Q: The target is a STAS/SEC14 domain-containing protein from Ramlibacter, possibly just one domain of it, and the binder is a 72-residue minibinder.

Target: MRFDVSIAHEAPCTRVVVIGEPTLGRLLSLVQVLEVDCGSWPRDTLLLDLRGLRVPLSPEALSRLAAAAARLLRCVRRIALLAGEADQPGVAQVRFFGEADAALKWLAGSP

Starting binder: NERLERLINIVYAIIALAPNGNPEEALERLKRYIRKRMKEAGEEDKEEAEEEIELLEEIFEELLEEALEEQQ

Predicted complex (target, then binder):
């Protein structure tokens, strides 16, 4: 299945938006591709926006994606996974959010 | 053929990011990264890394042509 990804280095974070119907395997591969460059990004936090997925990931798939992101994107201080129905605990530097405002506040370091 | 599926998925990810940059440069950065990782992990798998890079190049050529034709 085809999917599109955009990346923008904005304040306060790098924003990666995924749209379409990627498989979990392709999302895991996207994380590997992001790892190649993340040490050179001008921002040290990441917002991975998954709200554009046509079929939401299961909680198990989200957990696997979060674990991969935590393991591979070690150069990134905080990673927010933005998915509209995610309500589960994060892992390491990765946390789940249902709303963009909450994710952006956390990435900016605001209490 | 798990190896081939993984490499195909990596190429799809590179191409999906193409609107934000140059996919050929992204592939070159990935090849350097693969070589660096193999050097850091040990020297025994240099031949395996070069085989993987060759497969990535072949897959990239085929899938990039297909993607460019679809953008017309």
């Amino acid at each position: 299945m085809r999917f599109d990804v955009s990346i923008a280095h904005e304040a306060p974070c790098t924003r990666v938006v995924v749209i379409g119907e990627p498989t979990l395997g392709r999302l895991l591969s996207l994380v590997q591709v992001l790892e190649v460059d993340c040490g050179s990004w001008p921002r040290d936090t990441l917002l991975l926006d998954l709200r554009g997925l046509r079929v939401p990931l299961s909680p198990e798939a989200l957990s696997r994606l979060a674990a991969a992101a935590a393991r591979l994107l070690r150069c990134v201080r905080r990673i927010a996974l933005l998915a509209g129905e995610a309500d589960q605990p994060g892992v390491a530097q990765v946390r789940f959010f249902g709303e963009a405002d909450a994710a952006l506040k956390w990435l900016a370091g605001s209490p | 053929n798990e190896r081939l599926e993984r490499l195909i998925n990596i190429v799809y990810a590179i191409i999906a990011l193409a609107p934000n940059g140059n996919p050929e440069e992204a592939l070159e950065r990935l090849k350097r990264y693969i070589r660096k990782r193999m050097k850091e992990a040990g020297e025994e798998d240099k031949e395996e890394a070069e085989e993987e890079i060759e497969l990535l190049e072949e897959i990239f050529e085929e899938l990039l042509e297909e993607a460019l034709e679809e953008q017309q």

How does the binder sit?

A: All structures and binding effects here are predictions, not measurements. The binder's first helix lies along the target helix bearing Arg26, Leu30 and Val33, and reaches the strand bearing Phe3, Val5 and Ile7. Its second helix meets the target's Glu35, Val36 and Asp37, and its third reaches the target's Arg2.

Q: Each step alters the working design, the best so far. Would changing the binder's asparagine 9 to arginine tighten its hold?

A: No, the predicted hold is far weaker. Asn9 rests against the target's Gly25 and Arg26, and the variant has no reliable placement. A long, positive side chain may crowd this spot and repel Arg26.

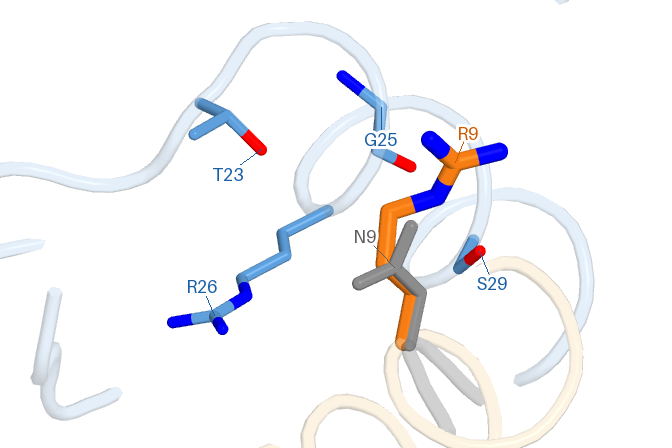
Asparagine 9 to arginine, overlaid on the earlier pose near the target's Gly25 and Arg26, with the old side chain gray, the new one orange and target residues blue. Only one of the repeated predictions is pictured each time, with dashes for its possible hydrogen bonds; the description keeps to bonds found in a majority of the models.

Q: How would the binder fare with isoleucine 14 to tyrosine?

A: Likely far worse. Ile14 makes a nonpolar contact with the target's Val33, and with tyrosine the binding arrangement becomes uncertain. The ring is probably too bulky.

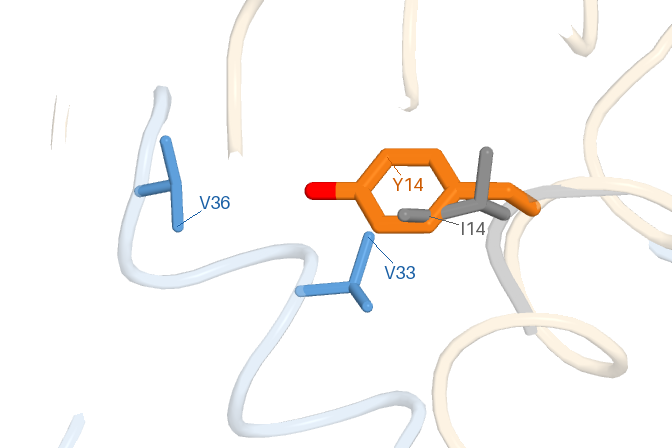
Isoleucine 14 to tyrosine, beside the target's Val33 and Val36.

Q: Do alanine 16 to aspartate and tyrosine 33 to histidine make a better binder?

A: No, a far worse one is predicted, with no dependable pose. The binder's Ala16 touches the target's Phe3 and forms a backbone hydrogen bond with Val5, while its Tyr33 touches Val36 and hydrogen-bonds to Glu35. Burying a charge beside the strand could be costly, but either substitution may be responsible.

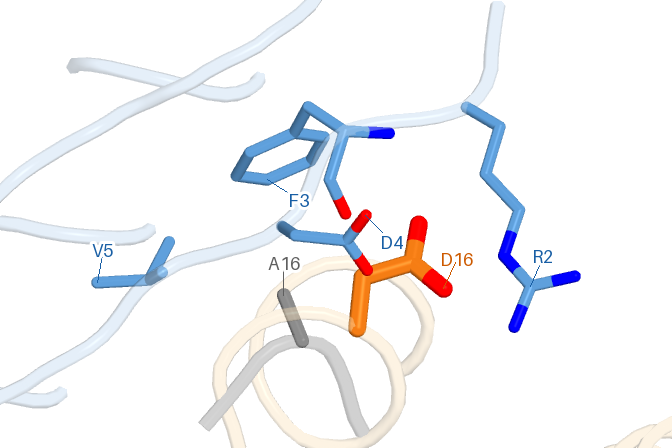
Alanine 16 to aspartate, overlaid on the earlier pose by the target's Phe3 and Val5.

Q: Would tyrosine 33 to glutamate, with glutamate 70 to serine, give a firmer grip?

A: No, the computed grip is much weaker, and no clear pose emerges. The binder gives up the ring against the target's Glu35 and Val36, and the charge that lets its Glu70 form a salt bridge with the target's Arg2.

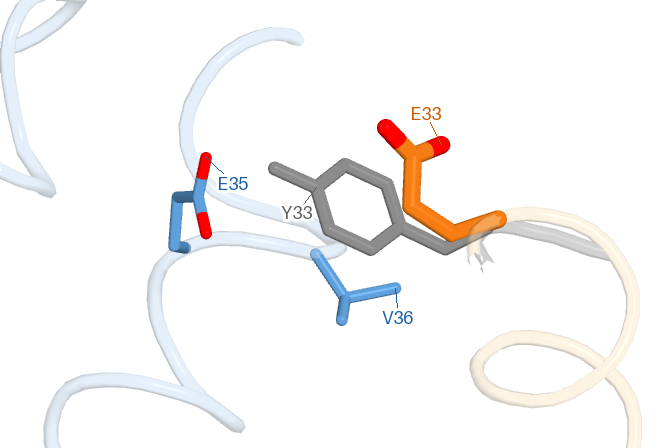
Tyrosine 33 to glutamate, near the target's Glu35 and Val36.

Q: How would it do with alanine 16 to glutamine and leucine 17 to lysine?

A: Likely far worse, with its position unresolved. The binder's Leu17 nestles among the target's Val5, Ile7 and Leu30, next to where Ala16 meets the strand. Long polar side chains presumably suit this greasy patch poorly, though their effects cannot be separated.

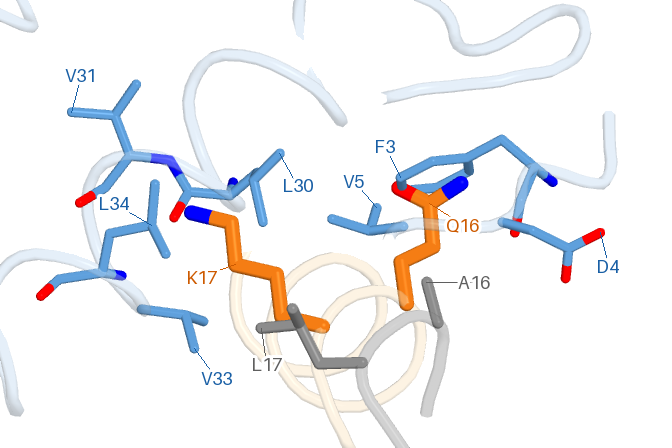
Alanine 16 to glutamine and leucine 17 to lysine, overlaid on the earlier pose near the target's Phe3, Val5 and Leu30.

Q: Is the binder improved by tyrosine 33 to lysine with glutamate 70 to serine?

A: No, it is predicted to be much worse and cannot be placed reliably. Lysine could in principle pair with the target's Glu35, but it lacks a ring to cover Val36, and the salt bridge to the target's Arg2 is again forfeited.

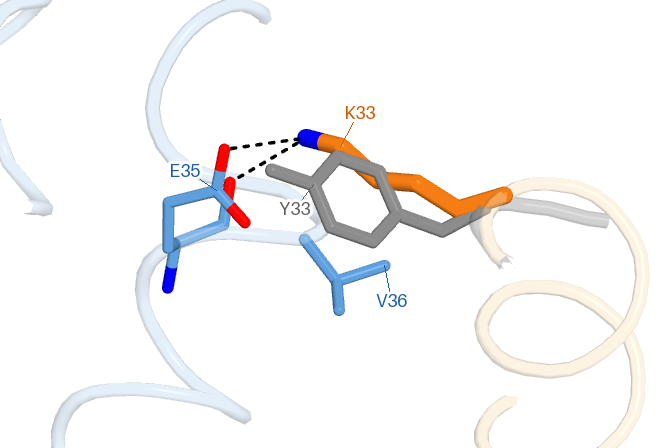
Tyrosine 33 to lysine, near the target's Glu35 and Val36.

Q: Would tyrosine 33 to glutamate alone strengthen the hold?

A: No, the modelled hold is far weaker, again without a settled pose. This substitution is damaging even with the binder's Glu70 intact, probably because it removes the ring from the target's Val36 and puts a like charge beside Glu35.

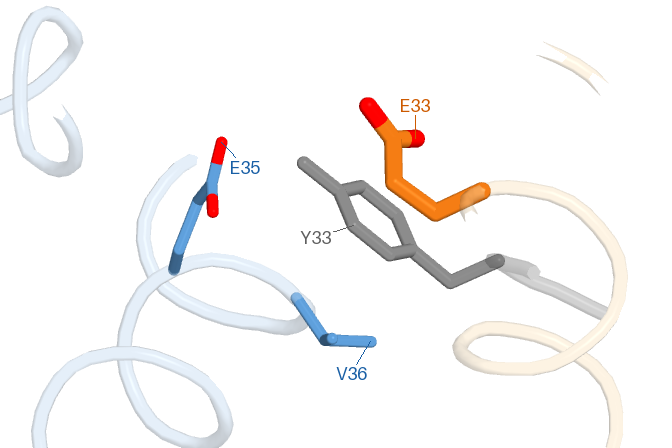
Tyrosine 33 to glutamate on its own, by the target's Glu35 and Val36.

Q: How would alanine 16 to methionine and leucine 17 to tyrosine compare with the working design?

A: Likely far worse, with no trustworthy pose. Both side chains can make hydrophobic contacts, but both are larger. The space against the target's Phe3, Val5 and Leu30 may be too tight for one or both.

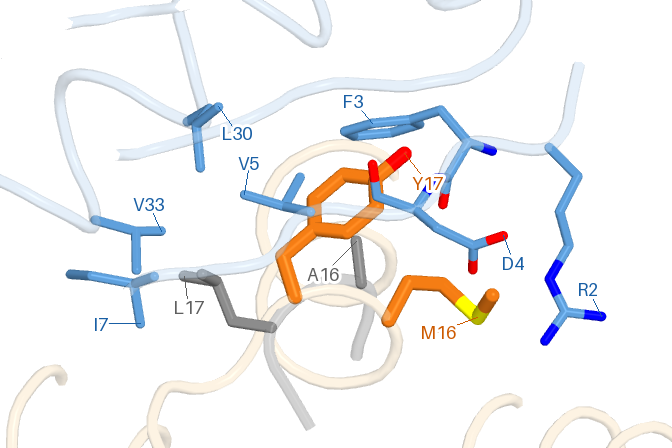
Alanine 16 to methionine and leucine 17 to tyrosine, overlaid on the earlier pose near the target's Phe3, Val5, Ile7 and Leu30.

Q: Does arginine 29 to tyrosine make a better binder?

A: Yes, by prediction, and it becomes the working design. The binder's Arg29 forms a salt bridge with the target's Asp37. Tyr29 instead lies against Val33, Val36 and Asp37 and hydrogen-bonds to Val33's backbone.

The pose shifts. The binder's Ile10 and Ala13 gain the target's Val33, and its Leu17 gains Leu34. Meanwhile its Tyr12 leaves the target's Arg26, its Asn20 leaves Ser6, and its Ala16 loses the backbone bond to Val5. Fuller coverage of the target helix seems to outweigh these losses.

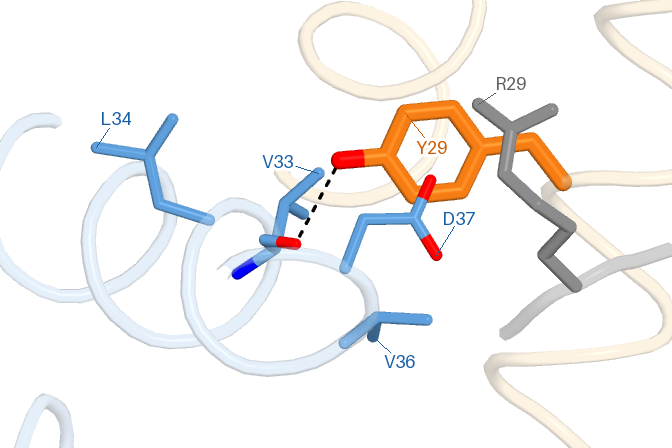
Arginine 29 to tyrosine, by the target's Val33, Val36 and Asp37.

Q: Would tyrosine 29 to isoleucine with arginine 32 to leucine grip more firmly?

A: No, far less firmly in the prediction. The binder's Ile29 only grazes the target's Val33 and Val36 and cannot supply tyrosine's hydrogen bond. Its Leu32 touches Val36 but gives up Arg32's salt bridge to Asp37. Either polar loss could matter, and a new contact between the binder's Leu17 and the target's Val33 does not compensate.

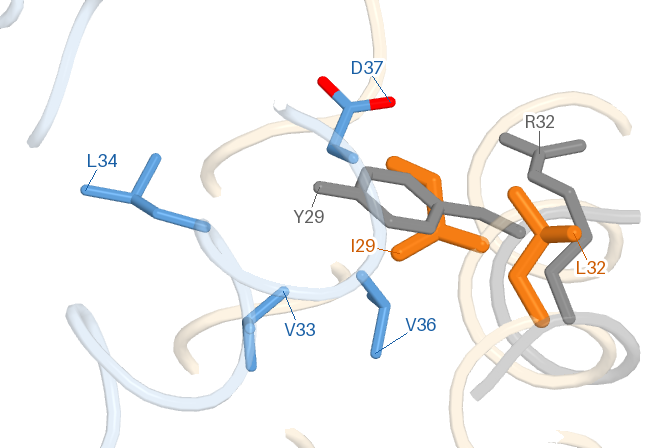
Tyrosine 29 to isoleucine and arginine 32 to leucine, near the target's Val33, Val36 and Asp37.

Q: How would the binder fare with tyrosine 12 to alanine and tyrosine 33 to phenylalanine?

A: Likely better, and both carry forward. The binder's Tyr12 by now touches the target's Met1 and Arg2, whereas Ala12 meets Phe3. Its Tyr33 touches Val36 but no longer bonds to Glu35, and Phe33 keeps Val36 while adding Gln32. Shedding bulk at one site or an unused hydroxyl at the other may allow a closer fit.

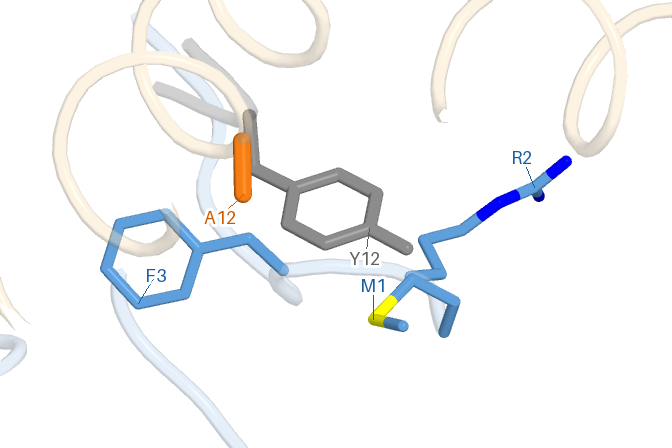
Tyrosine 12 to alanine, near the target's Met1, Arg2 and Phe3.

Q: Do alanine 12 to glycine and phenylalanine 33 to leucine improve it?

A: No, the predicted binder is far worse, and its pose is uncertain. Glycine removes the methyl touching the target's Phe3 and may loosen the binder's helix. Leucine offers Gln32 and Val36 less surface than a ring. Either could explain the drop.

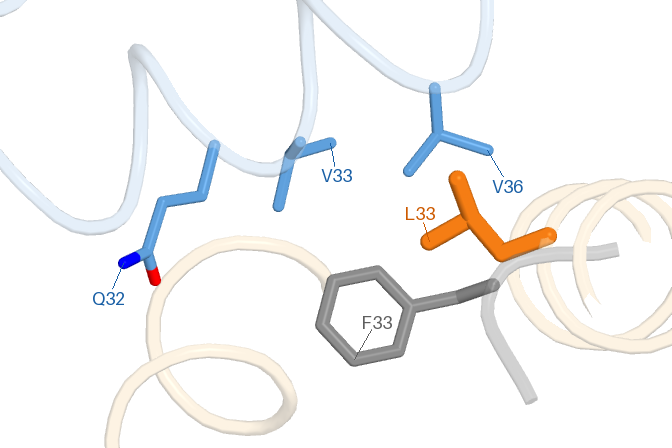
Phenylalanine 33 to leucine, beside the target's Gln32, Val33 and Val36.

Q: Would glutamate 61 to valine tighten the hold?

A: No, the expected hold is about the same, so the working design stands. Neither side chain at this position in the binder's third helix keeps contact with the target.

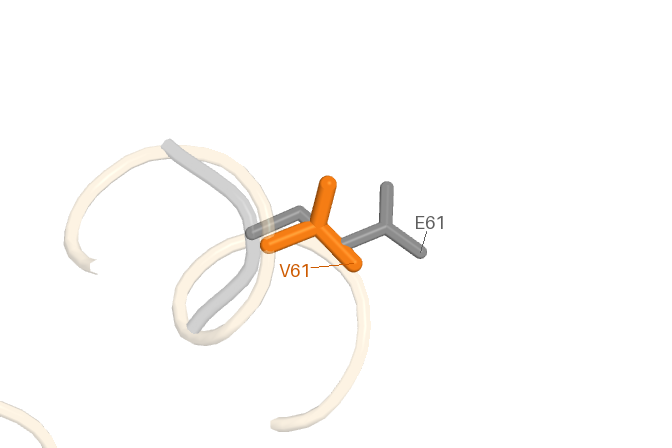
Glutamate 61 to valine, with no target residue close enough to draw.

Q: How would it do with isoleucine 14 to leucine and glutamate 66 to isoleucine?

A: Likely far worse. The binder's Leu14 still touches the target's Val33, while Ile66 loses Glu66's faint contact with Met1. The binder's Ala13 also leaves the target's Phe3, and its Tyr29 loses the bond to Val33's backbone. Leucine's different branching may disturb the fit, but it is not tested alone.

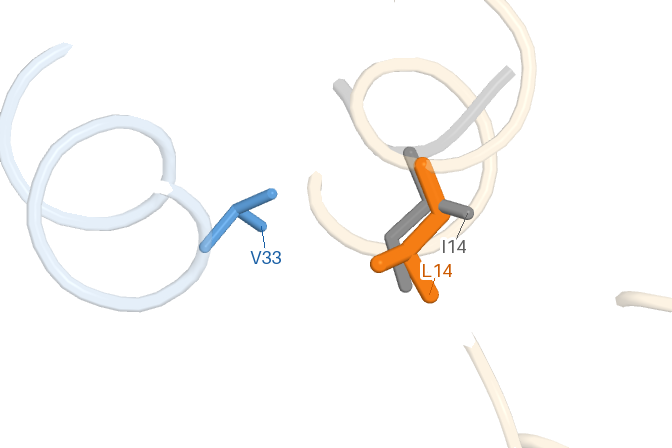
Isoleucine 14 to leucine, against the target's Val33.

Q: Do asparagine 9 to tyrosine and arginine 32 to histidine make a better binder?

A: No, a much worse one is predicted, with no convincing pose. The binder's Asn9 now hydrogen-bonds to the target's Arg26, and tyrosine, like arginine earlier, may be too large there. Histidine, shorter and mostly neutral, is also a poor replacement for Arg32's salt bridge to the target's Asp37.

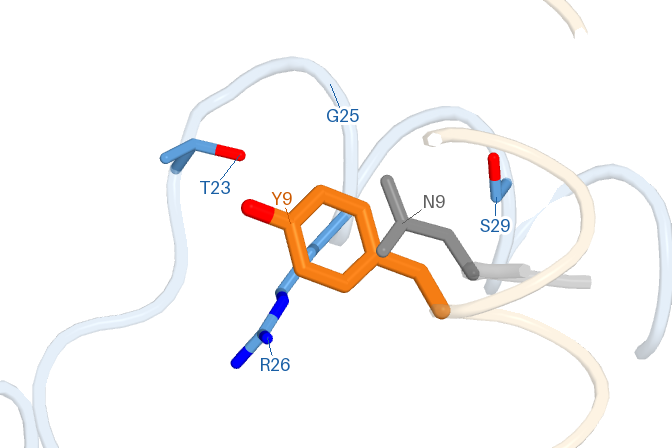
Asparagine 9 to tyrosine, overlaid on the earlier pose near the target's Gly25 and Arg26.

Q: Would asparagine 20 to glycine and glycine 21 to alanine give a firmer grip?

A: Yes, the computed grip is firmer, and both join the working design. Neither loop position steadily touches the target before or after, so the effect is probably indirect, perhaps through how the loop positions the first helix. The binder's Asn9 gains the target's Gly25, and its Ala12 gains Arg26. Its Ala13 trades Phe3 and Val33 for Ser29, and its Leu17 loses Ile7.

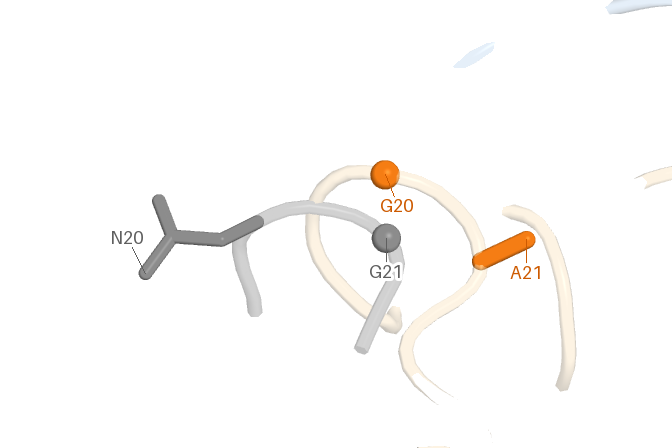
Asparagine 20 to glycine and glycine 21 to alanine, with the old binder overlaid on the new pose and no target residue close enough to draw.

Q: How would the binder fare with isoleucine 10 to threonine and glutamate 28 to glycine?

A: Likely on par, so neither is kept. Binder position 10 only brushes the target's Ser29, Gln32 and Val33 with either side chain, and position 28 makes no lasting contact.

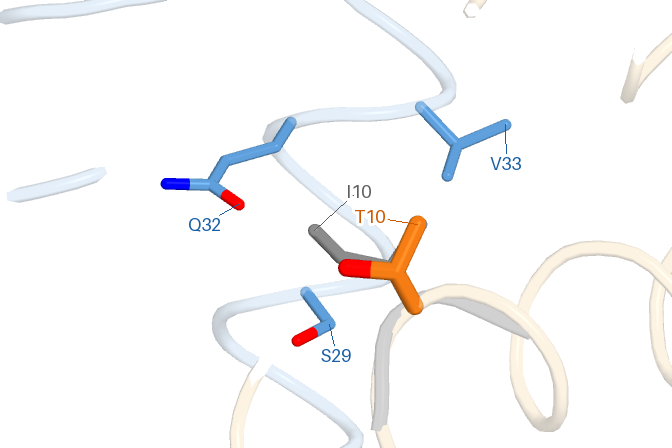
Isoleucine 10 to threonine, near the target's Ser29, Gln32 and Val33.

Q: Do leucine 27 to glycine and lysine 31 to glutamate improve the binder?

A: No, it is predicted to be about the same, and the working design stays. Both sit in the binder's second helix, without sustained target contact before or after.

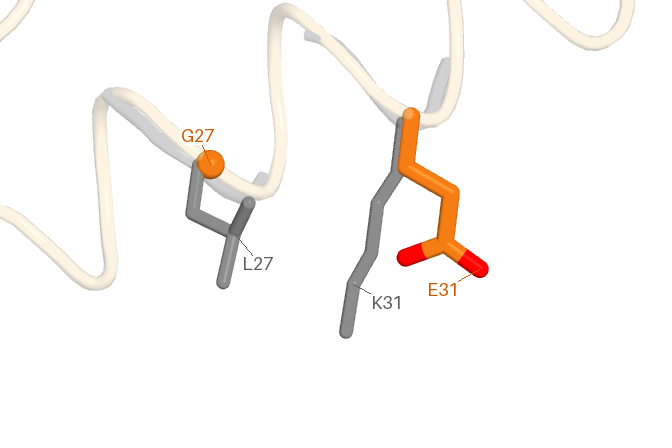
Leucine 27 to glycine and lysine 31 to glutamate, with no target residue close enough to draw.

Q: Which design comes out best?

A: The one carrying arginine 29 to tyrosine, tyrosine 12 to alanine, tyrosine 33 to phenylalanine, asparagine 20 to glycine and glycine 21 to alanine. It is predicted to bind far better than the start, with a confidently modelled interface.

Final binder: NERLERLINIVAAIIALAPGANPEEALEYLKRFIRKRMKEAGEEDKEEAEEEIELLEEIFEELLEEALEEQQ

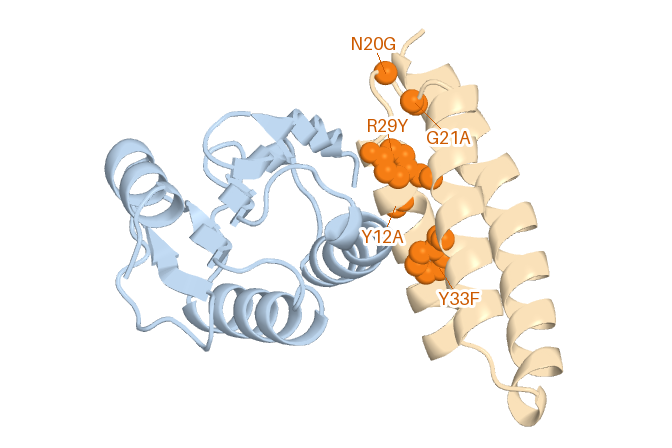
The final complex, with the target pale blue, the binder pale orange and side chains that differ from the start as orange spheres.

Q: What does this target want from a binder?

A: The predictions favor a first helix with compact side chains. The binder's Asn9 hydrogen-bonds to the target's Arg26, and its Ala12 and Ala13 fit against Arg26, Ser29 and Leu30. Its Ala16 sits by the target's Phe3, with the backbone bond to Val5 restored. Its Ile14 and Leu17 cover the hydrophobic patch formed by the target's Val5, Leu30, Val33 and Leu34. Glycine followed by alanine is favored at binder loop positions 20 and 21.

On the binder's second helix, they favor Phe33's ring over the target's Gln32, Val33 and Val36, flanked by positive charges: Arg32 pairs with the target's Asp37, and Lys36 with Glu35. Tyrosine is favored at binder position 29, although it is not among the final design's steady contacts.

They disfavor bulky replacements at binder positions 9 and 14, and glutamate at 33. From paired substitutions, and so less certainly, they also argue against extra bulk or charge at 16 and 17, lysine or leucine at 33, and giving up Arg32.